# Reading the interface between PhoB and a minibinder

The target is PhoB from Cryptosporangium, an OmpR-family response regulator of the phosphate regulon. Its site combines a helical surface running from Asp12 to Arg23, a loop from Lys104 to Asp107 leading into Asn108 and His109, and a loop patch formed by Arg54, Val83 and Arg84.

The 72-residue binder meets this site mainly with its third helix, supported by its second. All structures and outcomes here are computational predictions, and none comes from an assay. Each variant is built on the best design so far, the incumbent, and compared with it.

Target sequence: MITVLIGENVPDLAFGLGLLFTRAGYRTRTTITGDATLASARDDAPDLIVMNPRLPGIDGFDICRRLRAGPATARLPIIMLSVRHQPAEVTAAHAAGADDYIGKPYDNHDLLARAEKLLHRSTPTRETPDFP

Starting binder: MKFTIEEIAEFAEQKLDEYAEEYGISEEDKKLLKDQLEKIRNSKDIEEALSYAFQVLGVIPEIIQEIQEENQ

## Along the third helix

The first substitution is E47I, at a binder glutamate that lies against target Arg23 and forms a salt bridge with it. Predicted affinity rises, and this variant becomes the incumbent. Ile47 gives up the charge pair but keeps the packing, probably because the arginine's aliphatic stem suits a hydrophobic neighbour.

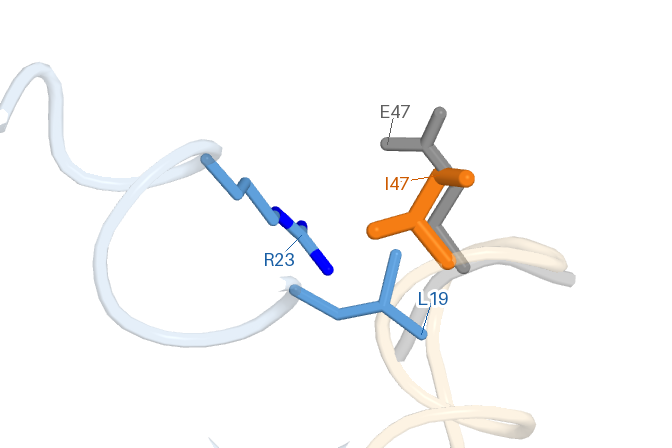
E47I beside target Leu19 and Arg23, with the old side chain gray, the new one orange and target residues blue. Throughout, dashed lines are the polar contacts of just the one model drawn; the text goes by what most predictions agree on, which may be fewer bonds.

In L57P/E62K, binder Leu57 starts against target Asp12, while Glu62 touches target Val10, Leu13 and Val83, hydrogen-bonds to Asn52 and pairs with Lys104, despite sitting near Glu8. The variant is predicted to bind far more weakly and cannot be placed reliably on the target. Proline could break the helix, and lysine could repel Lys104.

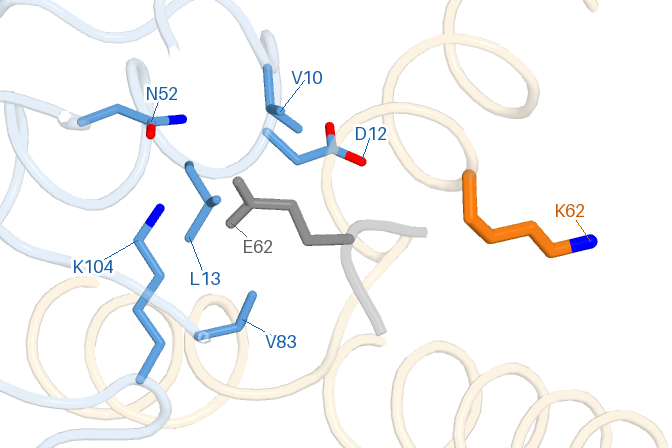
E62K near target Asn52, Val83 and Lys104, with the variant laid onto the earlier design's pose.

F54Y adds a hydroxyl to the binder ring resting on target Asp12 and Phe15. Predicted affinity is essentially unchanged, so Phe54 stays. Tyrosine touches the same residues, suggesting that the ring does the work, while binder Val59 loses contact with target Pro105.

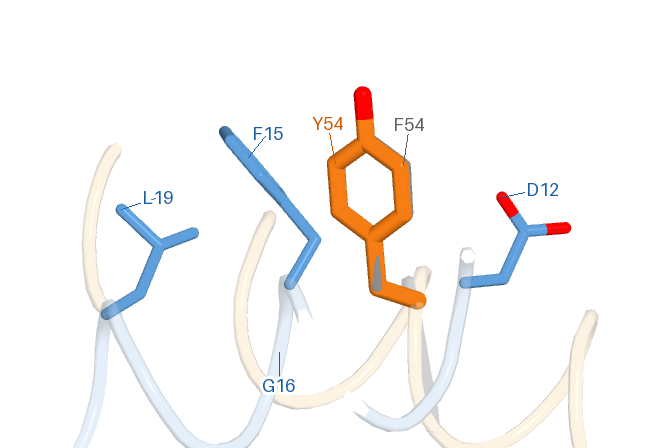
F54Y with target Asp12, Phe15, Gly16 and Leu19.

## Around Pro105 and Phe15

Q36A/V59T alters binder Gln36, which touches target Pro105 and hydrogen-bonds to the Tyr106 backbone, and Val59, which sits on target Lys104 and Pro105. Predicted affinity falls. Ala36 cannot make the hydrogen bond, and the more polar Thr59 retains only Lys104. Either loss could be responsible.

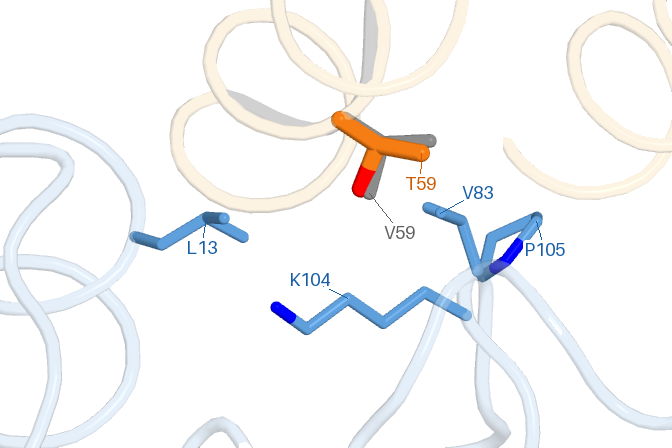
V59T with target Val83, Lys104 and Pro105.

L32W/E62Y puts aromatics in place of binder Leu32, another neighbour of target Pro105, and Glu62, the partner of target Asn52 and Lys104. This variant is predicted to bind much more weakly. Trp32 additionally reaches target Arg84, but Tyr62 keeps only Val10 and Val83. The extra bulk apparently cannot make up for the glutamate's polar bonds, though either substitution may contribute.

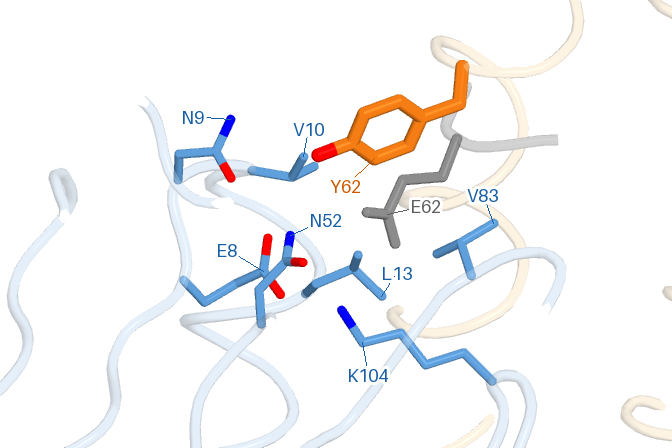
E62Y among target Val10, Asn52, Val83 and Lys104.

Q36F/F54V replaces the binder glutamine bonded to the target's Tyr106 backbone and the ring covering Asp12 and Phe15. Predicted affinity falls sharply. Phe36 touches Pro105 and Tyr106 without a hydrogen bond, and Val54 seems too short to reach Phe15. Both are plausible costs.

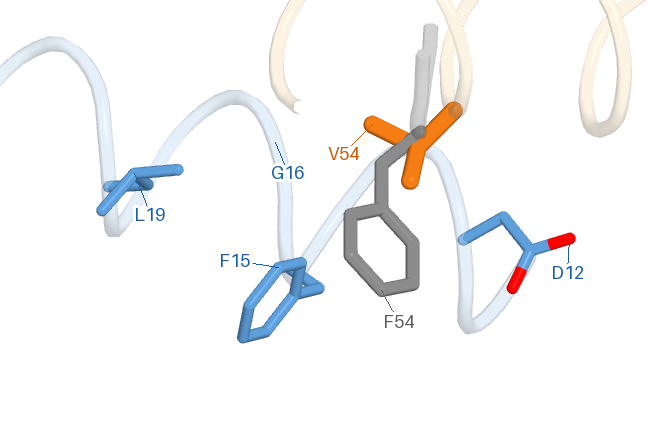
F54V with target Asp12 and Phe15.

F54H/G58S changes the same ring along with binder Gly58, which only grazes target Val10, Asp12 and Leu13. Here too, predicted affinity falls a long way. His54 leaves Phe15 and scarcely meets Asp12, while Ser58 contacts Leu13. The smaller, more polar ring may cover this surface poorly, or serine may crowd a close approach.

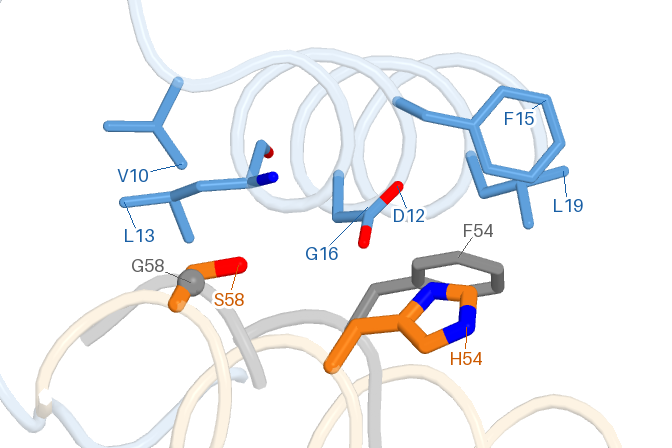
F54H and G58S near target Asp12, Leu13 and Phe15.

## Tyr106 and the flanking arginines

Q55V acts on a binder glutamine that lies against target Pro105 and Tyr106 and hydrogen-bonds to the Tyr106 backbone and to Asn108. The variant is predicted to bind more weakly. Valine preserves the packing but makes neither bond, and binder Tyr52 loses its bond to the Asn108 backbone. The glutamine probably helps organise this polar network.

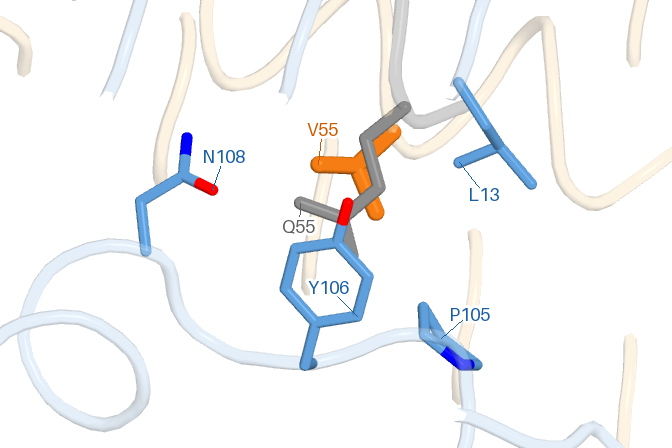
Q55V with target Pro105, Tyr106 and Asn108.

D45E/E48K involves binder Asp45, salt-bridged to target Arg23, and Glu48, hydrogen-bonded to target His109. A large fall in predicted affinity follows. Glu45 keeps the bridge, whereas Lys48 loses His109 and brushes Arg23. A positive charge beside that arginine is the likelier problem, although neither substitution is tested alone.

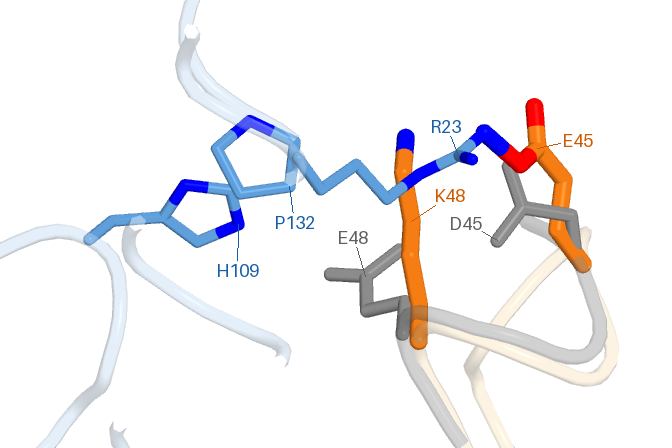
D45E and E48K near target Arg23 and His109.

E69D shortens a binder acid that pairs with target Arg54 and Arg84. Predicted affinity holds about level, and the incumbent stays. Asp69 reaches only Arg54, so the bridge to Arg84 from here appears dispensable.

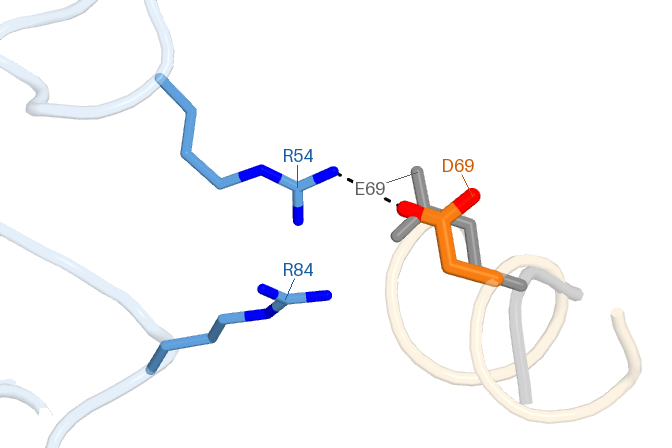
E69D with target Arg54 and Arg84.

## The Pro105 loop and the surface by Asp12

In L33E/I63L, binder Leu33 initially touches target Pro105, and Ile63 makes glancing contact with target Val83. Predicted affinity falls. The new residues keep those contacts, but binder Gln55 and Val59 lose theirs with Pro105. A charge in this hydrophobic cluster may unsettle it, though Leu63 could also shift the helix.

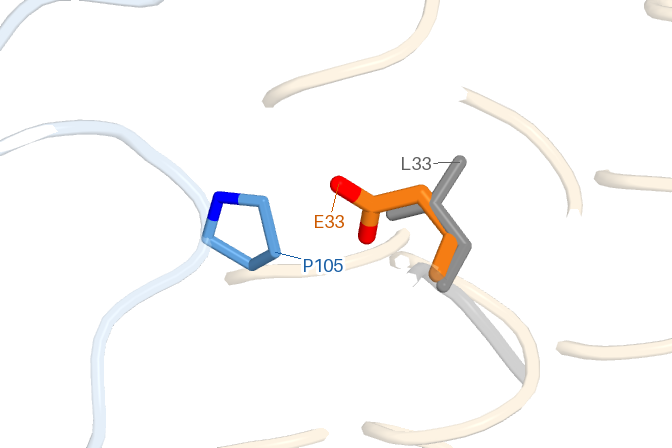
L33E beside target Pro105.

Q55H returns to the binder glutamine bonded to target Tyr106 and Asn108. It is predicted to bind more weakly. Histidine keeps both bonds, so its own contacts do not explain the result. However, binder Tyr52 again loses its bond to the Asn108 backbone, and Ser51 loses one to the target's Gly16 backbone, hinting that glutamine's shape helps seat its neighbours.

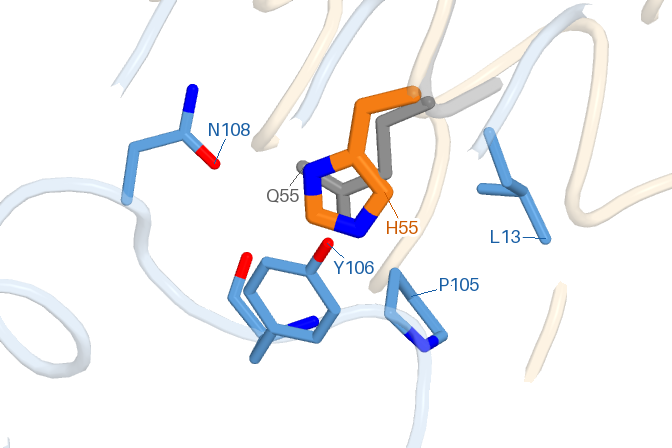
Q55H with target Pro105, Tyr106 and Asn108.

F54Y/P61T combines the tyrosine substitution over target Asp12 and Phe15 with replacement of binder Pro61, which has no persistent target contact. The pair is predicted to bind more tightly and becomes the incumbent, retaining Ile47. Tyr54 keeps the ring's contacts, and Thr61 meets target Val10 as binder Glu62 leaves it. Since F54Y alone was neutral, P61T probably supplies the gain, by itself or with the tyrosine. Removing a proline may also regularise the helix.

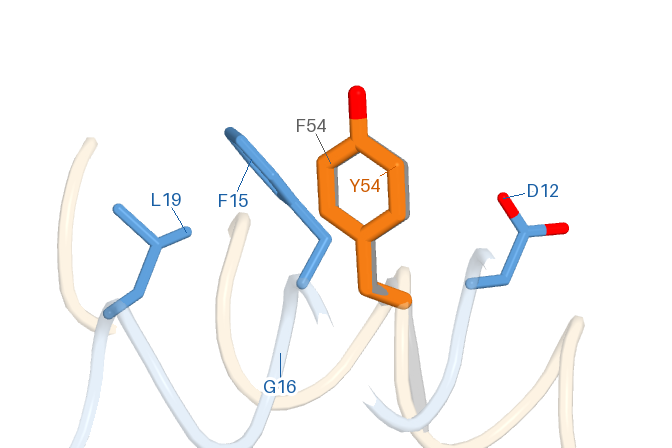
F54Y with target Asp12, Phe15, Gly16 and Leu19.

## The Arg84 patch and the Gly16 face

L32E/E66I changes binder Leu32, against target Pro105, and Glu66, which touches target Val83 and bridges to Arg54 and Arg84. Predicted affinity hardly moves, and neither substitution is kept. Glu32 still touches Pro105, and Ile66 rests on Arg54 and Val83. That packing, with a new bridge from binder Asp29 to Arg84, may offset the lost charge pairs.

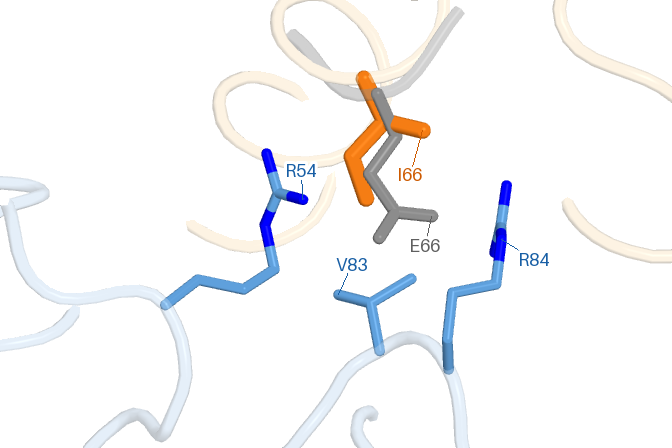
E66I with target Arg54, Val83 and Arg84.

Q36E/S51P replaces binder Gln36, bonded to the target's Tyr106 backbone, and Ser51, bonded to its Gly16 backbone and Asn108. Predicted affinity falls. All these bonds disappear, leaving Glu36 on Pro105 and Pro51 on target Leu20. Nearby binder residues also lose polar links to Arg23, Asn108 and His109, perhaps because proline distorts the helix.

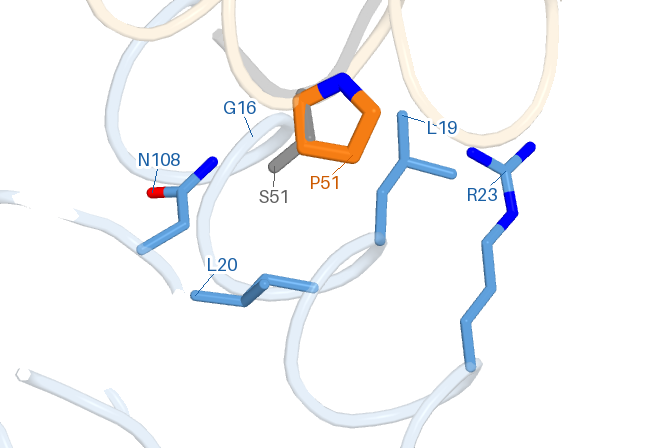
S51P with target Gly16, Leu20 and Asn108.

Q55S/V59W shrinks the binder glutamine bonded to target Tyr106 and Asn108 and enlarges the valine on target Lys104 and Pro105. The variant is predicted to bind far more weakly. Ser55 makes only faint contact, while Trp59 keeps the valine's partners. Serine is probably too short for the hydrogen bonds, and tryptophan may add crowding.

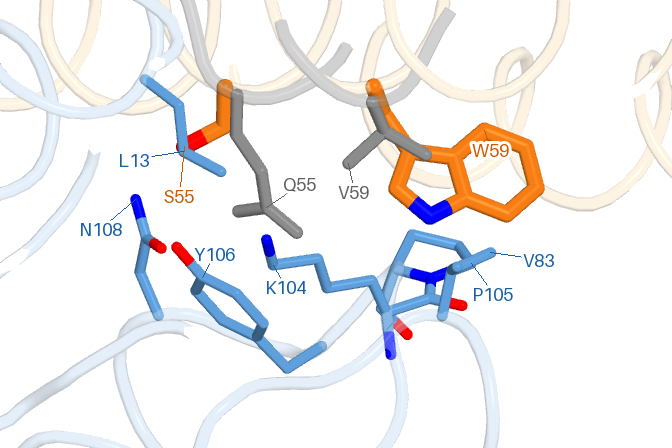
Q55S and V59W along target Lys104, Pro105, Tyr106 and Asn108.

Y54W/E69D alters binder Tyr54, over target Asp12 and Phe15, and Glu69, now paired only with target Arg54. Predicted affinity falls. Trp54 extends to target Gly16, whose backbone bond to binder Ser51 is lost, and Asp69 has no lasting contact. E69D was neutral earlier, which points toward an oversized ring, but it then retained its bridge to Arg54.

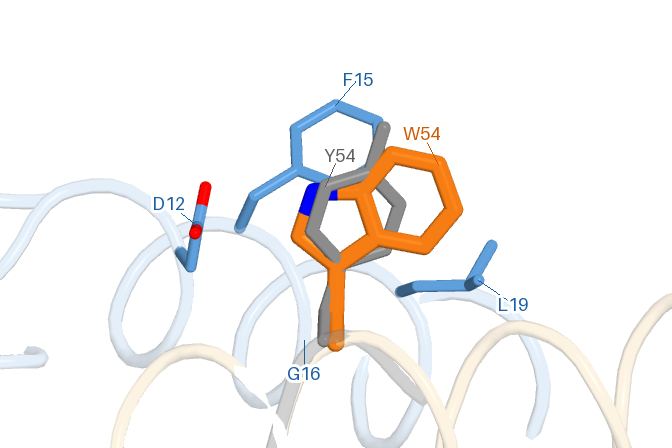
Y54W with target Asp12, Phe15 and Gly16.

## What PhoB asks of a binder

The best design carries E47I/F54Y/P61T. It is predicted to bind more tightly than the starting binder, with a confidently modelled interface.

Final binder: MKFTIEEIAEFAEQKLDEYAEEYGISEEDKKLLKDQLEKIRNSKDIIEALSYAYQVLGVITEIIQEIQEENQ

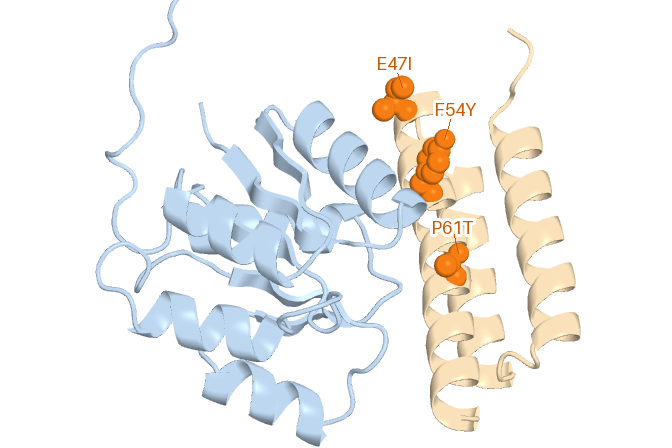
The final complex, with the target pale blue, the binder pale orange and side chains that differ from the start as orange spheres.

The predictions favor a polar centre. Binder Gln55 bonds to target Tyr106 and Asn108, and neither valine nor histidine matches it. Variants that also altered other positions suggest keeping binder Gln36 and Ser51 for their backbone hydrogen bonds, Glu48 for target His109, and Glu62 for target Asn52 and Lys104.

Around that centre, they favor closely fitted packing: isoleucine at binder position 47 against target Arg23, phenylalanine or tyrosine at 54 over Phe15, valine at 59 on Pro105, and threonine at 61, alongside Tyr54, by Val10. The acids at binder positions 66 and 69 appear more negotiable.

The things to avoid, inferred largely from paired substitutions, are new prolines in the third helix, lysine facing target Arg23 or Lys104, a charge at binder position 33, and a residue at 54 that either misses Phe15 or crowds Gly16.